The target is deoxyribose-phosphate aldolase from Saprospiraceae.

Target sequence: MELNNYIEYTLLKPNTTKLDIKELCREAMEHNFSGVCVPPFYVHTAAKLLEETNIKVITTIGYPMGYHAIPVKVEEAKRAIDEGVDEIEMMVNIAAVKDSNWSHVKNDIASVTTAAHLKGKKIKVILETSLLTVEEIKQLCAICCDIEVDCIKNATGVNGGRATIEMILLLKEEAKGIKIVAAGGVHTRAFALELIEAGVDKLGTSEGVQLLQ

Starting minibinder: SAEELVERLAGSPELYRPARAVVREVERAMRRARRARRRERRRIRREIQDLLMDFHLEAIRNDDFDDPHQDAVFALLKELLAEANEVLDSDDDD

The two are predicted to dock like this:
């Protein structure tokens, strides 16, 4: 098992430059990472740089706040796909979750999932579990299963959430058949391997090179 | 079926007419795909994907997703895509 095959090398800071993206892609190629996750503004740049490789281009939808209008998220997804993205990561509408507006939450996820799947692309749904109760996580997992979302991810990286083995086991139990990306607080190779052993399929991290060392 | 799902939209003319149109266009494209070679099937696949995306965007223009018709729209899109993929993938030998 090679840790580099699990890494989605991530740079999403608001002050990210084109030069930062070029360096991100260069390091991803050097270490043969599974993918890069870049701001929507840089999807085309990353896609061009990586077009001769097997490295996936990933971007975010409705990120990081999640409360964008559904048509806006769908248009964002369509644009990213047109620019060469392989996978999209959609932030769930936490405000709708807290209002128990499950119809809106489901339609939000279903609409963006439909956009991805109509074009043969994969979608991850970012749950932001640190802001949610266990009951809300269970309901979101059930919705994602029903819609057939490809992957779930525990955190955006901006709200201080950390991956834990307990959280991974909860997601595995509740979202059977869906792949899991862990992000947040993955600073050591040992913990990364522990997450993989617990059933994580990918790791979202800005520290991918450090984890290999 | 696609026909059953379109009839669930009959109470919404702004969805019903586009839904009937997209079904007709996708069926026409699938008939062409059945007779086409692989290069042409790849072009037809993109055509069908675009037809379905255009319908999807038209159907979601209203922000209020409490409309009871949206479940039928999602189901119709999924059904049409599945039917199209069966046709487009039926002669896959490379």
């Amino acid at each position: 098992m090679e840790l580099n095959n699990y890494i989605e090398y991530t740079l999403l800071k608001p002050n990210t430059t084109k030069l930062d993206i070029k360096e991100l892609c260069r390091e991803a190629m050097e270490h043969n990472f599974s993918g890069v996750c870049v701001p929507p503004f840089y999807v085309h740049t990353a896609a061009k740089l990586l077009e001769e490789t097997n490295i996936k281009v990933i971007t975010t939808i409705g990120y990081p706040m999640g409360y964008h209008a559904i048509p806006v998220k769908v248009e964002e997804a369509k644009r990213a796909i047109d620019e060469g993205v392989d996978e999209i990561e959609m932030m769930v509408n936490i405000a709708a979750v807290k209002d128990s507006n499950w119809s809106h939450v489901k339609n939000d996820i279903a609409s963006v999932t439909t956009a991805a799947h109509l074009k043969g692309k994969k979608i991850k749904v970012i749950l932001e579990t640190s802001l949610l109760t266990v009951e809300e996580i269970k309901q979101l997992c059930a919705i994602c299963c029903d819609i057939e979302v490809d992957c779930i991810k525990n955190a955006t990286g901006v709200n201080g959430g950390r991956a834990t083995i307990e959280m991974i086991l909860l997601l595995k139990e509740e979202a059977k058949g869906i792949k899991i990306v862990a992000a947040g607080g993955v600073h050591t190779r040992a913990f990364a391997l522990e997450l993989i052993e617990a059933g994580v399929d990918k790791l979202g991290t800005s520290e991918g090179v450090q984890l290999l060392q | 079926s696609a026909e059953e799902l379109v009839e669930r939209l009959a109470g919404s003319p702004e969805l019903y007419r586009p839904a009937r149109a997209v079904v007709r266009e996708v069926e026409r494209a699938m008939r062409r795909a059945r007779r086409a070679r692989r290069r042409e099937r790849r072009r037809i696949r993109r055509e069908i994907q675009d037809l379905l995306m255009d319908f999807h965007l038209e159907a979601i223009r209203n922000d209020d997703f409490d409309d009871p018709h949206q479940d039928a729209v999602f189901a119709l899109l999924k059904e049409l895509l599945a039917e199209a993929n069966e046709v487009l993938d039926s002669d896959d030998d490379d």

All structures and outcomes here are computed predictions, and none comes from an experiment.

With the binder changes D50E, M53K, D63S and F65L, predicted binding weakens sharply. In the starting design, D50 on helix 3 forms a salt bridge with target K119, M53 rests against target K78, A115 and K119, and loop residue F65 meets target I70 and N107. The candidate cannot be placed reliably on the target, so contacts cannot explain the loss.

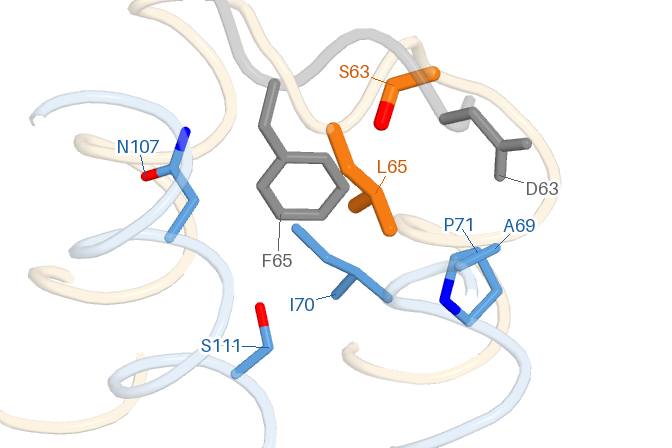
F65L and D63S near target I70, P71 and N107, with old side chains gray, new ones orange and target residues blue. Only one of the repeated predictions is pictured each time, with dashes for its possible hydrogen bonds; a bond that most other predictions lack is treated as absent in the text.

With L57R on helix 3, the binder is expected to bind the target more avidly. Leucine lies against target E75 and K78. Arginine keeps the lysine contact and adds a salt bridge to E75, which apparently outweighs the nearby like charge. Binder D66 also gains a hydrogen bond to target S103. The change is kept.

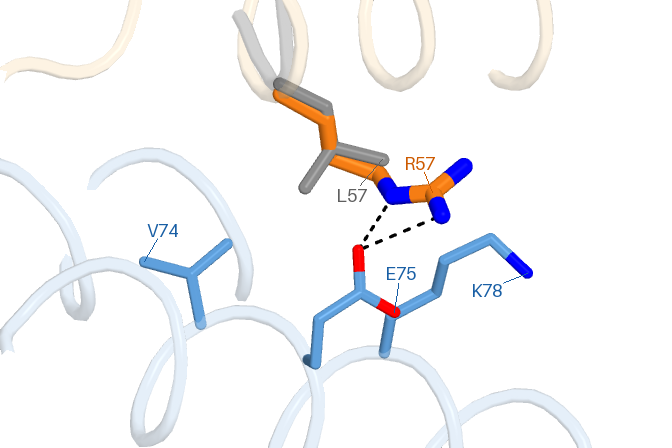
L57R beside target V74, E75 and K78.

Judged against the best design so far, the candidate with M53V, R57I, I60L and F74M has a far looser predicted hold. Despite new nonpolar contacts, it loses the bridge to target E75, position 53's reach to target A115, and the hydrogen bond from binder H56 to the backbone of target S111.

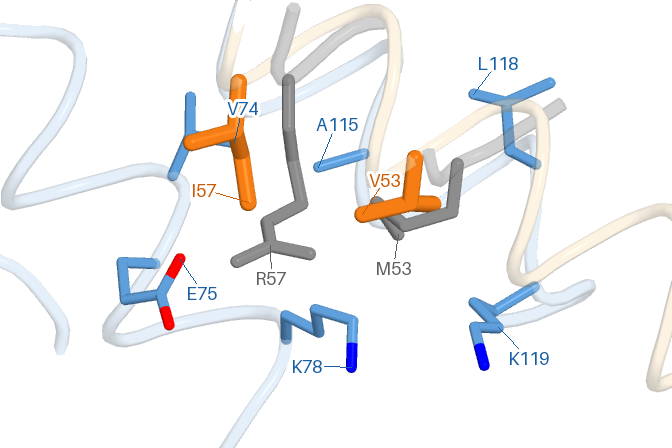
M53V and R57I with target E75, K78, A115 and K119.

L52F, M53L, F74Y and L81E leave the design a much weaker binder in the prediction. No dependable arrangement of the complex emerges. Binder L52 and L81 both touch target L118 beforehand, so added bulk and charge there are possible causes.

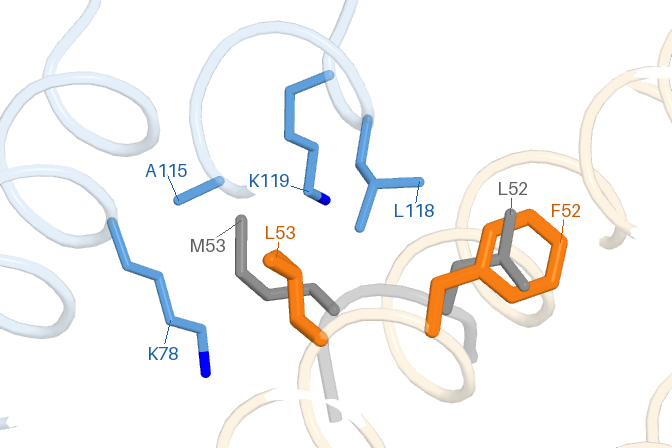
M53L and L52F near target A115, L118 and K119.

With R57K, D63V, F65K and D66T, predicted binding holds steady, and the changes are not kept. Lysine preserves the bridge to target E75, suggesting that either positive side chain can serve. In the binder's loop, V63 gains contact with target I70 while T66 gives up the bond to target S103.

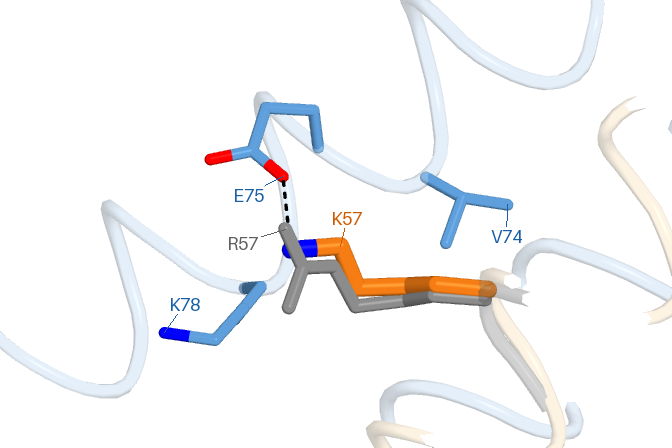
R57K beside target V74, E75 and K78.

With L52M on helix 3, the binder is expected to bind about as before. Methionine covers target L118 as leucine does. Binder L81 gains contact with target H117, but D66 loses its bond to target S103. The design carrying only L57R remains the best so far.

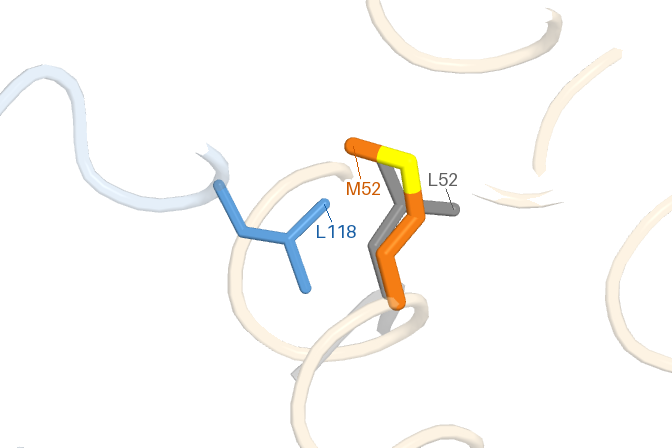
L52M against target L118.

Compared with that design, the H56L and D67E candidate has a firmer modelled hold, and both changes carry forward. Leucine on helix 3 gives up histidine's bond to the target S111 backbone but stays against T114, A115 and L118, a largely nonpolar patch that plausibly suits it. E67 on helix 4 grazes target S103 and K106. Binder R61 now meets target P71 and bridges to E75, while binder Q70 reaches target N107.

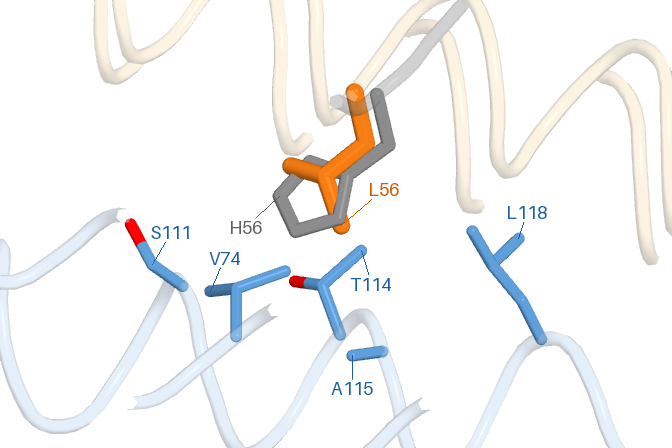
H56L among target S111, T114, A115 and L118.

V23T, L52M, F65W and L81N make the design a stronger predicted binder, and all are kept. In the loop, tryptophan's ring NH offers a donor that phenylalanine lacks, and simple contact with target N107 becomes a hydrogen bond. N81 on helix 4 bonds to the backbone of target H117 while still touching L118. These bonds may explain the gain, since binder M52 keeps the same partner and T23 has no lasting target contact.

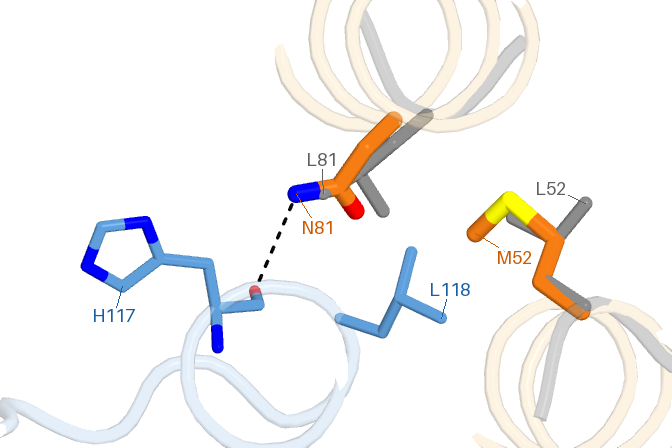
L81N and L52M beside target H117 and L118.

With R57E and F74Y, computed binding weakens. Glutamate bridges to target K78 but faces the like charge of target E75. Tyrosine on helix 4 keeps phenylalanine's contacts and adds a bond to target N107, so the charge reversal seems the likelier cause.

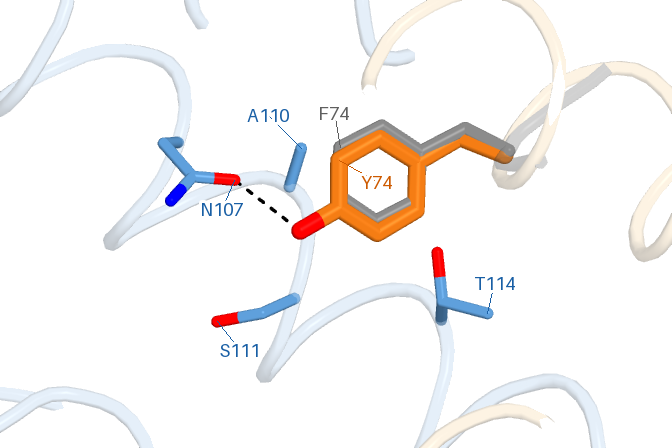
F74Y with target N107, A110, S111 and T114.

With Q49E and L56M, both on helix 3, the binder is predicted to bind less avidly. Glutamate lies against target K119 as glutamine does, without forming a salt bridge. Methionine retains target T114 and A115 but loses L118, perhaps fitting this patch less well than branched leucine.

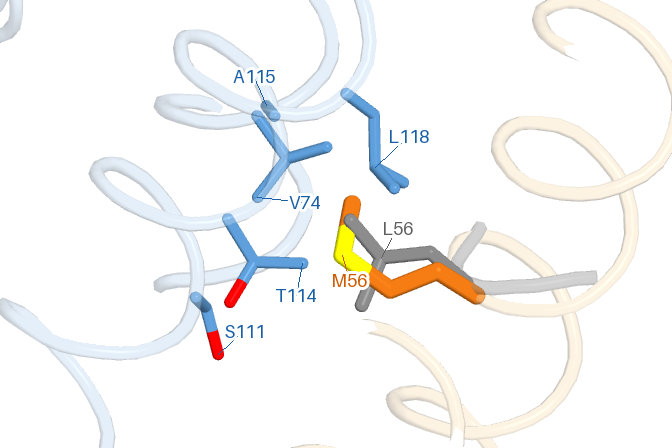
L56M among target T114, A115 and L118.

Judged against the best design so far, the E67D candidate's predicted hold is looser. Binder E67 by now forms a hydrogen bond with target S103, whereas aspartate, one carbon shorter, finds no steady partner. The contacts of binder W65 and Q70 with target N107 also suffer. Since the charge is unchanged, reach appears to matter.

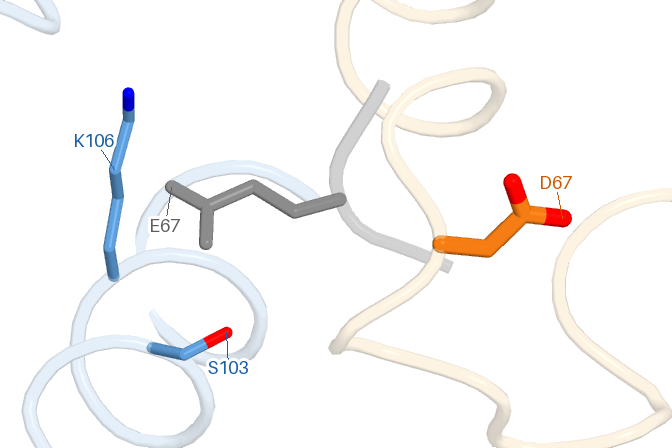
E67D near target S103 and K106.

D50E, M52L, M53A and L56F leave a far weaker binder in the prediction. Binder positions 50 and 52 keep their partners, but alanine loses nearly all of methionine's packing. Phenylalanine shifts from target A115 and L118 toward V74 and S111, so poorer coverage around A115 may be responsible.

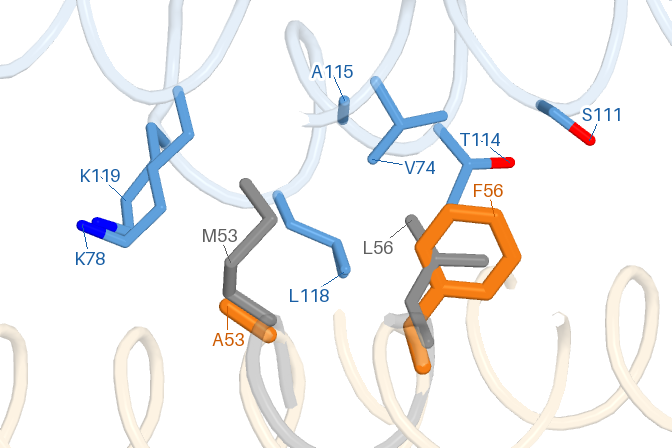
L56F and M53A with target V74, S111, A115 and L118.

With M52L, M53F, R57L and W65F, modelled binding falls steeply. Binder position 57 loses its bridge to target E75, and position 65 its hydrogen bond to target N107. F53 keeps methionine's partners and adds target V74, but extra nonpolar contact does not seem to replace those polar links.

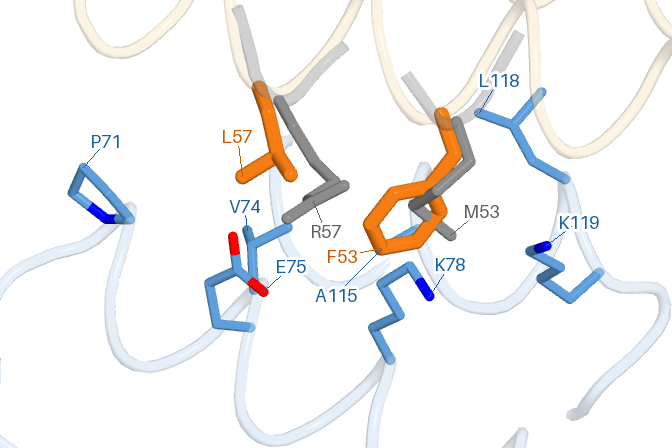
M53F and R57L near target V74, E75, K78 and A115.

With M52E, M53I, R57K and Q70I, the binder is expected to bind far less avidly. The bridge to target E75 survives, but E52 puts a charge against nonpolar target L118, and I53 no longer reaches target A115. Binder W65 and N81 also lose their hydrogen bonds, so several losses may contribute.

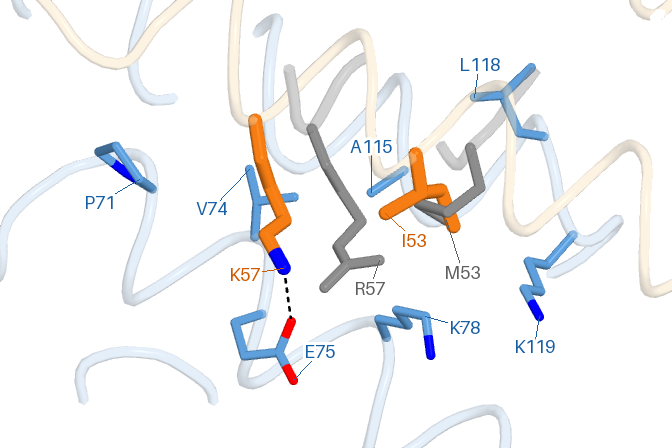
M53I and R57K near target E75, K78, A115 and K119.

Against the best design so far, the L56N and F74Q candidate has a much looser computed hold. Asparagine bonds to the backbone of target S111 and glutamine to target T114, yet position 56 lets go of target A115 and L118. New hydrogen bonds probably fail to repay the lost packing and the cost of taking amides out of water.

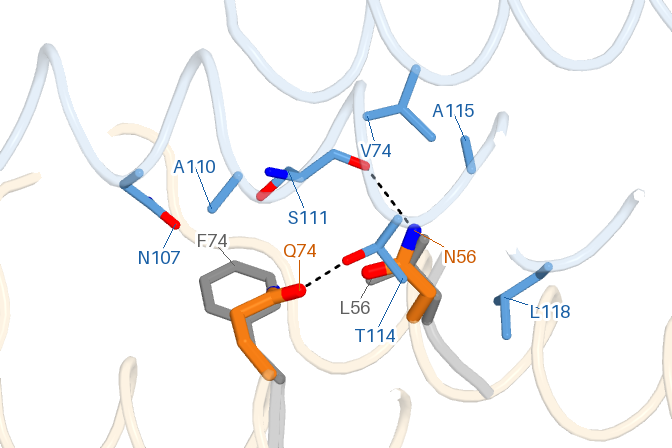
L56N and F74Q with target A110, S111, T114 and A115.

Q49N, L77I, K78L and N81Q make the design a much weaker predicted binder. I77 keeps leucine's partners, and N49 finds the backbone of target L118. However, replacing the binder's K78 on helix 4 removes a salt bridge to target E148, and the longer Q81 misses the backbone of target H117. Either loss could matter.

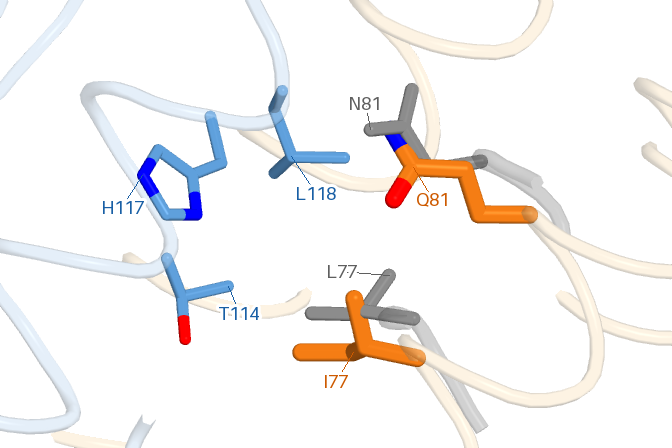
L77I and N81Q beside target T114, H117 and L118.

With D50F and F74L, predicted binding weakens greatly. F50 forfeits the bridge to target K119 and finds no stable contact in return. L74 trades target S111 for T114, and binder W65 loses its bond to target N107. The effects of the two changes cannot be separated.

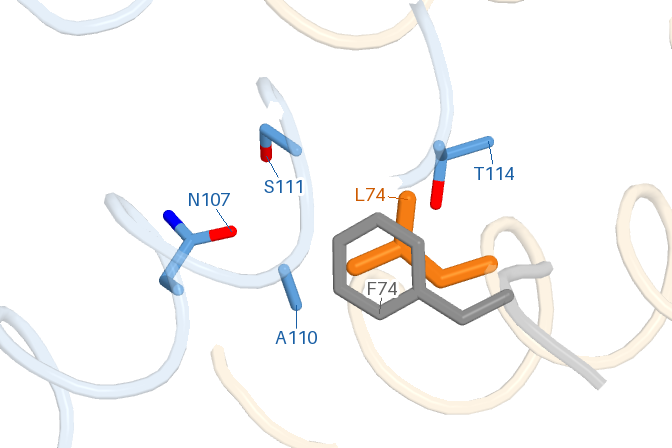
F74L with target N107, A110, S111 and T114.

The best design overall carries V23T, L52M, H56L, L57R, F65W, D67E and L81N, and is predicted to bind far better than the start, with a confidently modelled interface.

Final sequence: SAEELVERLAGSPELYRPARAVTREVERAMRRARRARRRERRRIRREIQDLMMDFLREAIRNDDWDEPHQDAVFALLKELNAEANEVLDSDDDD

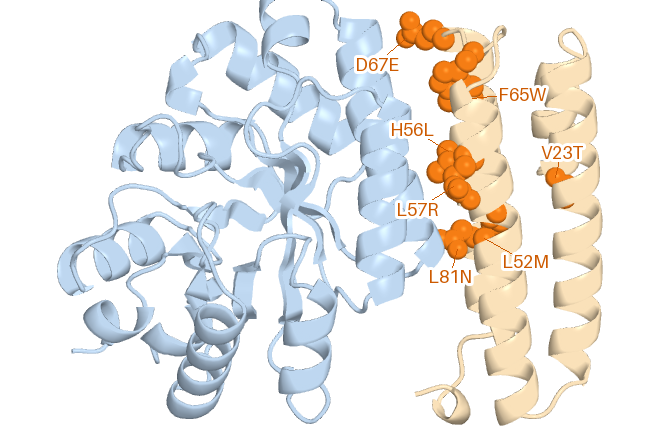
The final complex, with the target pale blue, the binder pale orange and side chains that differ from the start as orange spheres.

The predictions favor a nonpolar center on the binder: M53 and L56 over the target's A115 and its neighbors, I60 on P71 and V74, F74 on A110 and S111, and L77 on T114 and L118. Leucine and methionine serve about equally at binder position 52. Around this center they favor complementary charges, with binder R57 and R61 facing target E75, binder D50 facing K119, and binder K78 facing E148. They also favor hydrogen-bonding side chains of suitable reach, from binder W65, E67 and N81 to target N107, S103 and the H117 backbone, respectively.

The predictions argue against shortening binder E67, placing a negative or nonpolar residue at 57, making the center polar, or removing the outer salt bridges. Every candidate that replaces M53 fares far worse, though always alongside other changes. Only the preferences for R57 over leucine and E67 over aspartate rest on single changes, and the others are inferred from combinations and contacts.